Editing a minibinder against a biotin carboxyl carrier protein

The starting design is a 78-residue, three-helix minibinder that lies against the biotin carboxyl carrier protein subunit of acetyl-CoA carboxylase from Bacteroidota. All structures and outcomes here are computed predictions, and none has been tested by experiment.

Target sequence: MFKAKVGDQTFEFEFSDEKLLEGIVNGEAFKMNIAKKGNFHHLIHKYGSYKVSIVSFDYQDKTCVIQVNNNSYVVSVEDSFDLLLNQLGMNNINSQKLNDIKAPMPGLVIDVMVKPGDSVKKGDGLIILEAMKMENIIRTPVDCFVKSIEVEKADTVQKNQILIKLE

Starting binder sequence: SNDERFRRAFDEMFARLFREMQEAEVEEMSEIVKKYLRELVELKEKYGVSDELFEEGLKLVLRFYLSVMRGFAIIAAQ

Co-folded model of the target and the binder:
């Protein structure tokens, strides 16, 4: 579920297509009917048409200004982008970051189950971490090779500390 | 520094992205974003910047794209 704000109003979105042209906004179905005419996009709606344009994007505020006829609207977005990257076919765009295995919580390394050079399959156990008096098996999210091991048995680790680099 | 070079190159790339999005048919916008995401990967490699700096730029591109498409979608749902 994705959210956007316009003024003080929040909208919830579900897109049903890869190009983000149709879906649901606040429970109401939409399908964009937009044609480019000169310098404007004309959004065609059951009650007429709207001239829409992209006015600006602010890096610091992370907001976009969209003009609709004679009115300007500020749109902001706060989402996890993993789903969008997958829809764009770019779910591996940050693959080196995704291949770093990080501690999900502080804890004690109980066992290291792999060695540099090992071939591992998605879901294979890499490290056993004790946290909150429970053993947690940290598993690889992808088929890959172990590049390096950044920790040893009995090490104390912190949240987000790199444990294993994969390649 | 390479971080400053990356940020300048990112700004130049984003200006091109912004203008292309303003001028594109709505059906073309996803492919435009993909093109610039590939360029962003090339900039990361060229300047060797951290994953954190790369992700900062990635999120800006994706926020821009989603802001545009959701802005249009709100109007279309009215």
């Amino acid at each position: 579920m994705f959210k956007a704000k316009v003024g003080d109003q929040t909208f919830e979105f579900e897109f049903s297509d890869e190009k983000l042209l149709e879906g649901i906004v606040n429970g109401e179905a939409f399908k964009m009917n937009i044609a480019k005419k000169g310098n404007f996009h004309h959004l065609i709606h059951k009650y007429g048409s709207y001239k829409v344009s992209i006015v600006s994007f602010d890096y610091q505020d992370k907001t976009c200004v969209i003009q609709v006829n004679n009115n300007s609207y500020v749109v902001s977005v706060e989402d996890s982008f993993d789903l969008l990257l997958n829809q764009l076919g770019m779910n591996n765009i940050n693959s080196q970051k995704l291949n770093d295995i990080k501690a999900p919580m502080p804890g004690l390394v109980i066992d290291v189950m792999v060695k540099p050079g090992d071939s591992v399959k998605k879901g294979d156990g890499l490290i056993i971490l004790e946290a909150m008096k429970m053993e947690n098996i940290i598993r690889t999210p992808v088929d890959c090779f172990v590049k390096s091991i950044e920790v040893e048995k009995a090490d104390t680790v912190q949240k987000n500390q790199i444990l294993i680099k994969l390649e | 520094s390479n971080d400053e070079r990356f940020r300048r190159a990112f700004d130049e790339m984003f200006a091109r992205l912004f203008r292309e999005m303003q001028e594109a048919e709505v059906e073309e916008m996803s492919e435009i974003v993909k093109k610039y995401l590939r360029e962003l990967v090339e900039l990361k490699e060229k300047y060797g910047v951290s994953d954190e700096l790369f992700e900062e730029g990635l999120k800006l591109v994706l926020r821009f794209y989603l802001s545009v498409m959701r802005g249009f979608a709100i109007i279309a749902a009215q």

Helix 3 of the binder forms most of the interface, running from the target's helical Phe81 and Leu85 across hydrophobic strand residues such as Ile54 and Phe13. Helix 1 rests phenylalanines on the target between Ile54 and Tyr59, while helix 2 reaches target Leu21, Met90 and Ile93. Each trial edits the best design so far, called the parent sequence, and is compared with it.

Trial 1, Ala76Gln, ranks better. Near the end of helix 3, alanine touches target Phe30, Met32 and Leu43. Glutamine keeps these neighbors and hydrogen bonds to the backbone of target Asn33 and Ile44. Its amide probably helps by pairing with backbone groups that a methyl cannot satisfy. The edit is carried forward.

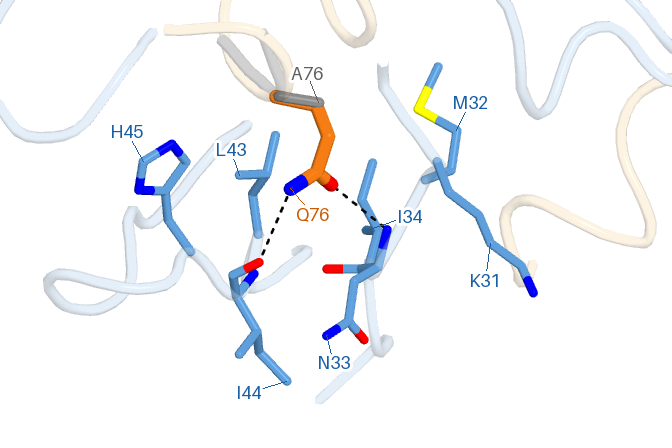
Ala76Gln beside target Asn33, Leu43 and Ile44, with the old side chain gray, the new one orange and target residues blue. The close-ups each come from a single predicted structure, whose polar contacts are dashed; the description keeps to bonds found in a majority of the models.

Trial 2, Glu23Lys/Arg70Met/Ala77Ile, is predicted to bind better. In helix 3, Met70 gives up arginine's salt bridge to target Asp79 but stays among target Phe2, Phe13 and Phe15, a cluster that plausibly suits an uncharged chain. Binder Arg63 takes over the salt bridge. Ile77 adds contact with target Phe11, and the backbone of Lys23 hydrogen bonds to target Lys36. All three edits join the parent sequence, their individual contributions unknown.

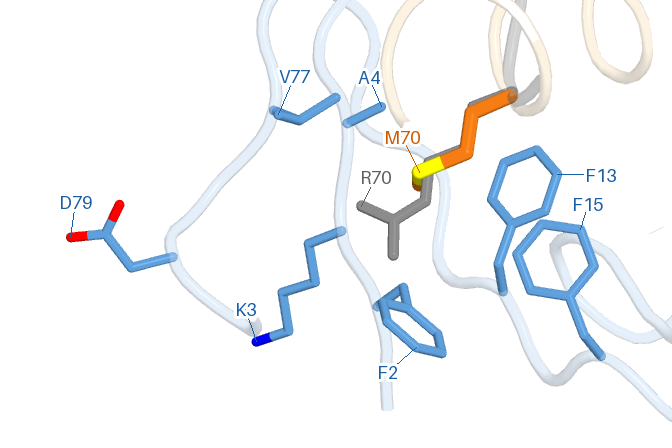
Arg70Met among target Phe2, Phe13, Phe15 and Asp79.

Trial 3, Lys23Glu/Met70Arg/Gln76Ala, ranks far worse. Binder position 23 keeps its backbone hydrogen bond, and Arg70 regains its salt bridge, but Ala76 loses the bonds to the target backbone at Lys31 and Asn33. That loss agrees with trial 1, and returning a charge to the aromatic cluster may add to the cost. The parent sequence stands.

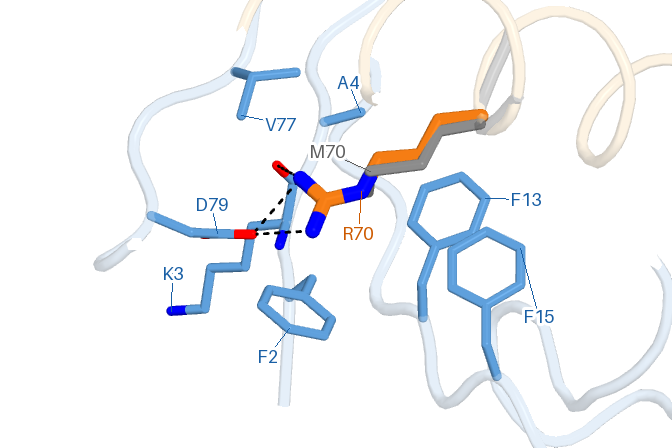
Met70Arg with target Phe2, Lys3, Phe13 and Asp79.

In trial 4, Met21Phe/Leu58Lys/Ala73Gly is favored by the calculation. Phe21 in helix 1 settles against target Ile54, which methionine only grazes. In helix 3, Lys58 stays on target Leu85 and trades contact with Ile93 for a hydrogen bond to Asn94, as its long, amine-tipped chain allows. Gly73 largely lets go of target Phe13 and Phe30. The gains may outweigh that loss, though no edit is isolated. All three are kept.

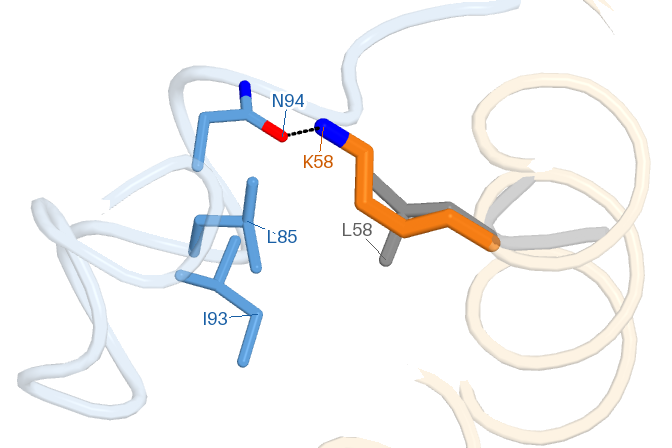
Leu58Lys near target Leu85, Ile93 and Asn94.

Trial 5, Ser67Gln, is predicted to bind worse. Serine, midway along helix 3, touches target Cys64. Glutamine also reaches target Val75, Ser76 and Val77 and hydrogen bonds to the backbone there. Added contacts do not explain a decline; perhaps the larger side chain crowds a spot where the helix sits close. Serine stays.

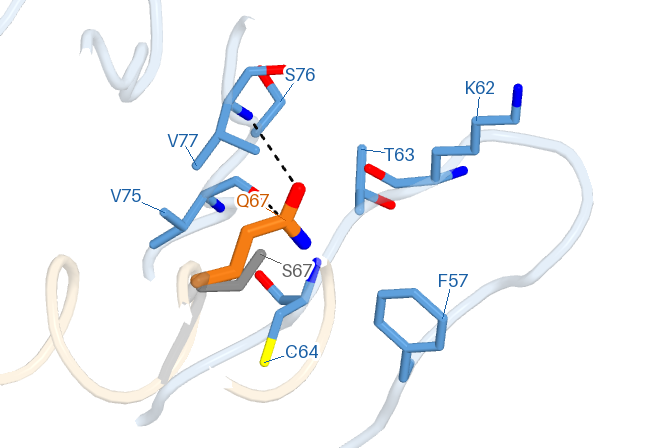
Ser67Gln beside target Cys64, Val75 and Val77.

Trial 6, Lys58Leu/Gln76Ala/Ile77Ala, ranks worse. Leu58 recovers target Ile93 but loses the bond to Asn94. Ala76 forfeits the bonds to target Asn33 and Ile44, and Ala77 hardly reaches target Val25, Glu28 and Phe30. A looser hold at the end of helix 3 is a likely cause, and the edits are dropped.

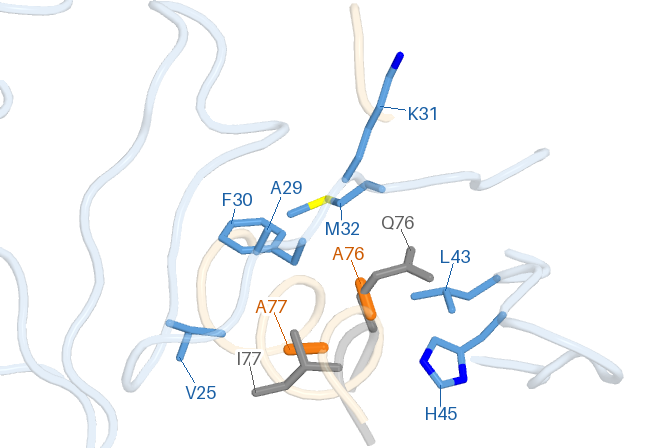
Gln76Ala/Ile77Ala near target Val25, Phe30, Met32 and His45.

Trial 7, Phe21Met/Met70Ile/Gln76Ala, is strongly disfavored by the calculation. Ile70, branched near its backbone, retains target Ala4 and Phe13 but misses Phe2, Lys3, Phe15 and Val77, suggesting that methionine's reach matters. Met21 also withdraws from target Ile54, and the glutamine's side-chain bonds vanish again, so the cost may be shared. None is kept.

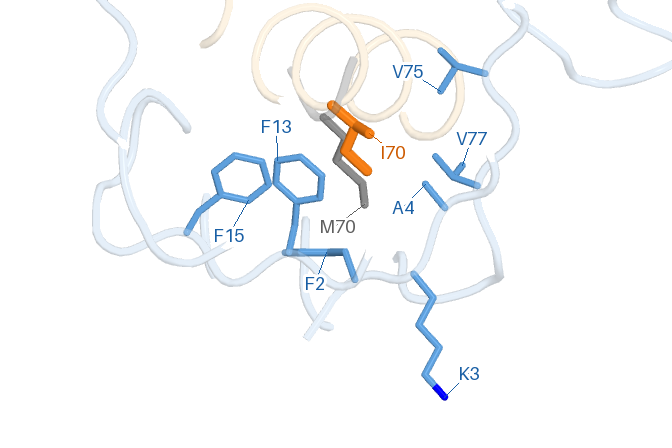
Met70Ile among target Phe2, Ala4, Phe13 and Phe15.

With Lys58Leu/Ser67Ala/Met69Lys, trial 8 ranks worse. Leu58 again loses target Asn94, and Ala67 only brushes target Cys64. Lys69 keeps target Leu20, adds Met32 and bonds to the backbone of Lys19, but it brings a charge beside hydrophobic residues. Any of these changes could be responsible, and the parent sequence is retained.

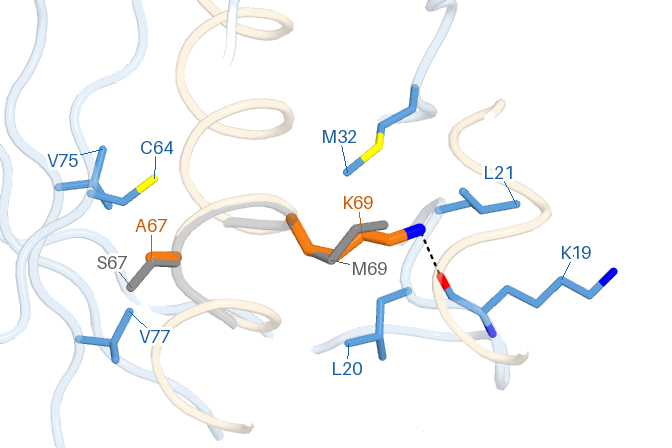
Ser67Ala/Met69Lys with target Lys19, Leu20, Met32 and Cys64.

Trial 9, Asp11Ser, ranks about the same. In the parent sequence this helix 1 residue only skims target Tyr59, as does serine, so its charge seems to matter little. The edit is not adopted.

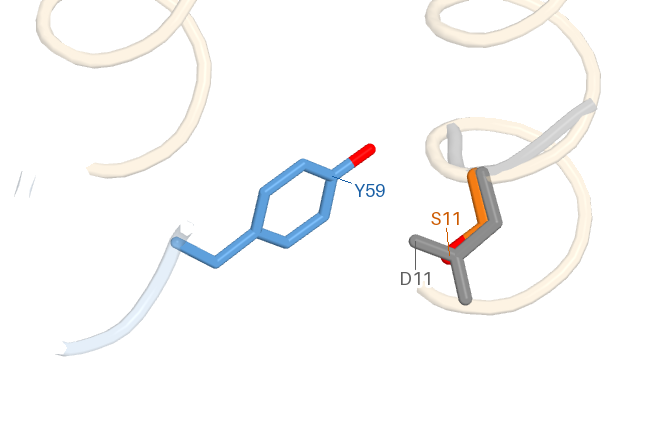
Asp11Ser beside target Tyr59.

Trial 10, Ser67Ile/Val68Phe/Ile75Leu, is predicted to bind far worse. Ile67 meets more of the target around Cys64, Phe68 stays on target Ile54 without finding new partners, and Leu75 exchanges target Leu43 and Ile66 for Val52. Elsewhere, binder Gln22 and Glu25 lose hydrogen bonds to the target backbone, suggesting that extra bulk under helix 3 shifts the binder. The edits are discarded.

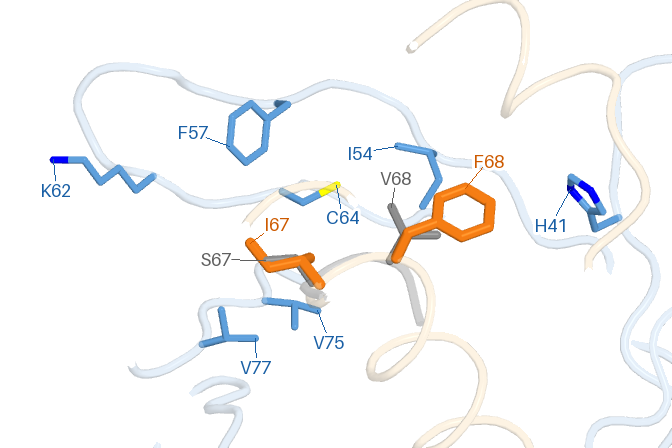
Ser67Ile/Val68Phe near target Ile54, Phe57, Cys64 and Val75.

In trial 11, Val26Ile leaves the ranking essentially unchanged. At the start of helix 2, either residue contacts target Leu21 and Ile34, so the added carbon appears tolerated without benefit. Valine remains.

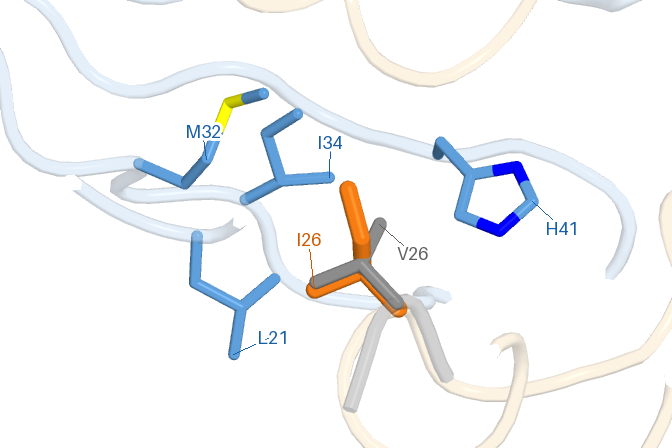
Val26Ile with target Leu21 and Ile34.

Trial 12, Ile77Arg, ranks about level with the parent sequence. Arginine keeps target Val25, swaps Phe30 for Phe11 and forms a salt bridge with Glu28. Its long chain and charge pairing may together substitute for isoleucine's packing. Isoleucine is retained.

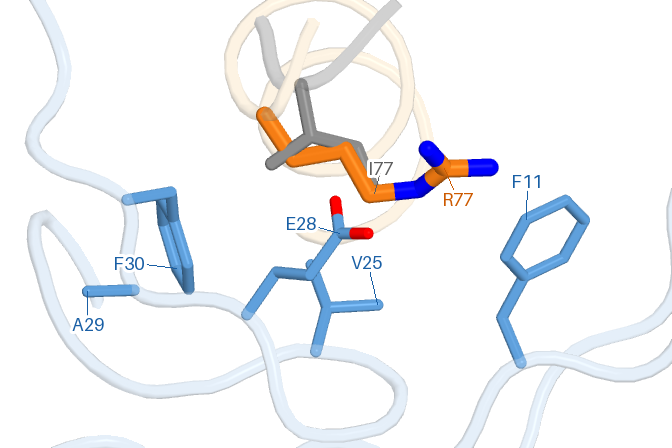
Ile77Arg beside target Phe11, Val25 and Glu28.

Trial 13, Arg38Ala/Glu55Lys/Phe64Leu, is predicted to bind about as well. Position 38 in helix 2 is marginal either way. In helix 3, Lys55 loses glutamate's bond to target Asn94, and Leu64 keeps target Phe57 while releasing Ile54 and Cys64. The contacts do not explain why these losses cost so little. The parent sequence stays.

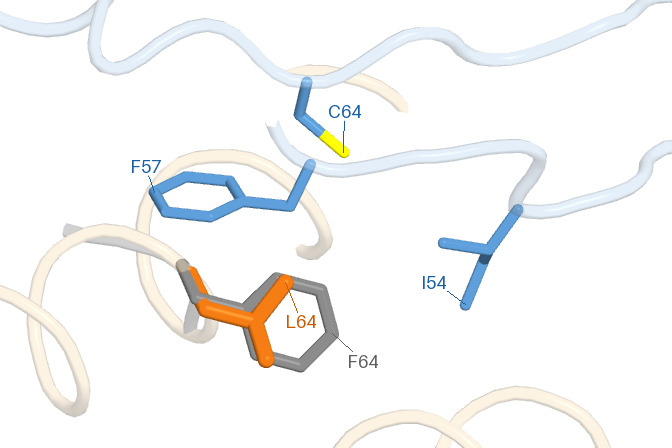
Phe64Leu with target Ile54, Phe57 and Cys64.

Trial 14, Phe10His/Phe14Tyr/Ser30Gln, is disfavored by the calculation. Both helix 1 rings become more polar and lose target Tyr59. In helix 2, Gln30 gains target Leu88 and a bond to the backbone of Glu18. Lost aromatic packing is a plausible cause, though Gln30 cannot be excluded. The edits are set aside.

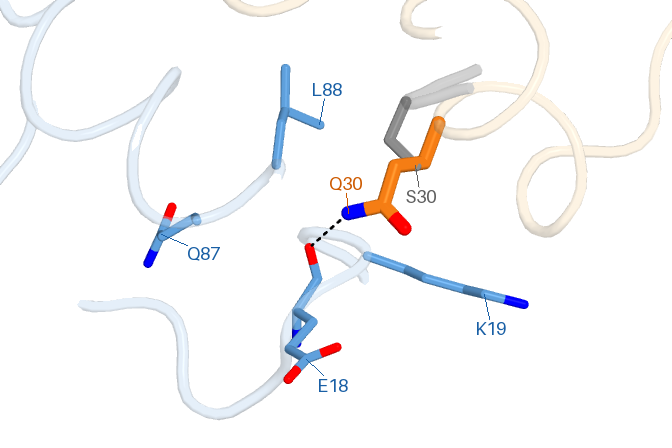
Ser30Gln near target Glu18, Lys19 and Leu88.

Trial 15, Ala24Tyr/Met29Leu/Gln76His, ranks about the same. Loop residue 24 bonds to target His41 through its backbone with either side chain, and binder position 29 has little contact to lose. His76 drops the bonds to target Ile44 and His45 but preserves the one to Asn33, which may be why it can replace glutamine. Nothing is carried forward.

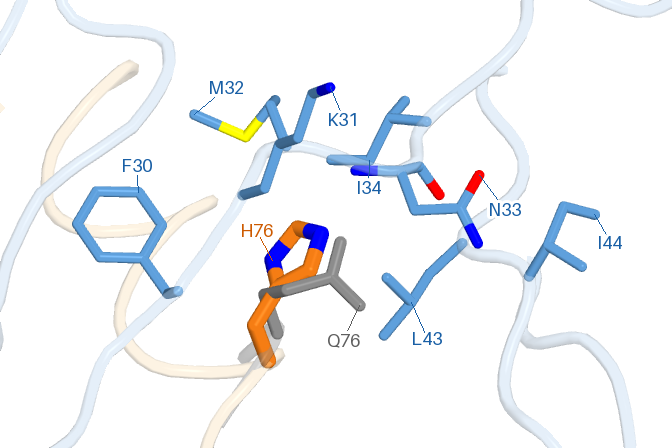
Gln76His beside target Met32, Asn33 and Leu43.

Trial 16, Phe18Ala/Leu62Met/Ser67Asp, ranks far worse. Ala18 removes a helix 1 ring from target Ile54, Val55 and Ser56, while Met62 keeps leucine's partners and adds target Leu88. Asp67 bonds to the backbone of target Val77 but puts a charge in largely nonpolar surroundings. The missing ring and the charge may both contribute, and the edits are dropped.

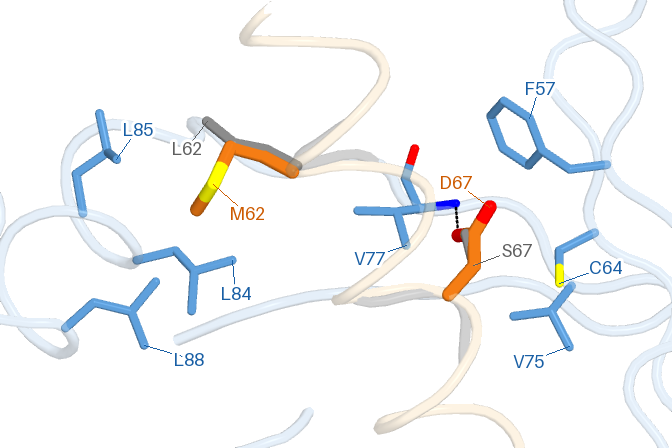
Leu62Met/Ser67Asp with target Cys64, Val77, Leu84 and Leu88.

The best design is the one from trial 4, carrying Met21Phe/Glu23Lys/Leu58Lys/Arg70Met/Ala73Gly/Ala76Gln/Ala77Ile. It ranks far better than the start, and its interface is predicted with confidence.

Final binder sequence: SNDERFRRAFDEMFARLFREFQKAEVEEMSEIVKKYLRELVELKEKYGVSDELFEEGKKLVLRFYLSVMMGFGIIQIQ

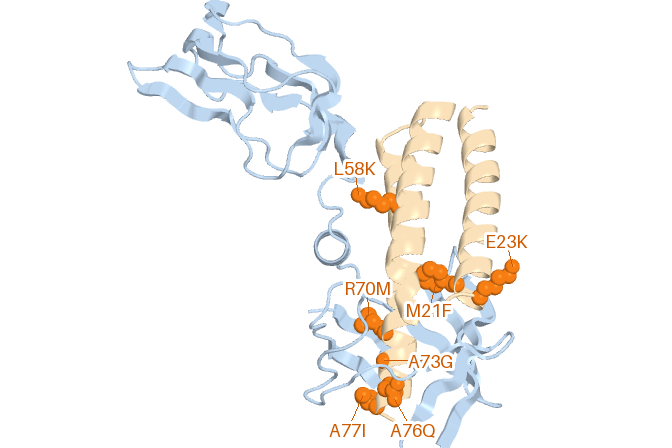
The final complex, with the target pale blue, the binder pale orange and side chains that differ from the start as orange spheres.

Against this target, the predictions favor a hydrophobic helix 3 face with well-placed hydrogen bonds. Binder Leu62, Tyr65, Leu66, Phe72, Ile74 and Ile75 supply much of the modelled packing, supported by phenylalanines at 10, 14, 18 and 21. The clearest preference is for a side chain at 76 that bonds to the target's Asn33 backbone, glutamine or perhaps histidine. Grouped edits also point to flexible, uncharged methionine at 70 and lysine at 58, while 77 accepts isoleucine or arginine.

The predictions favor keeping serine at 67, where glutamine ranks worse despite adding contacts. They argue against alanine at 76 and, less certainly, against bulk at 68, charge at 67, 69 or 70, and smaller or more polar replacements for the helix 1 phenylalanines.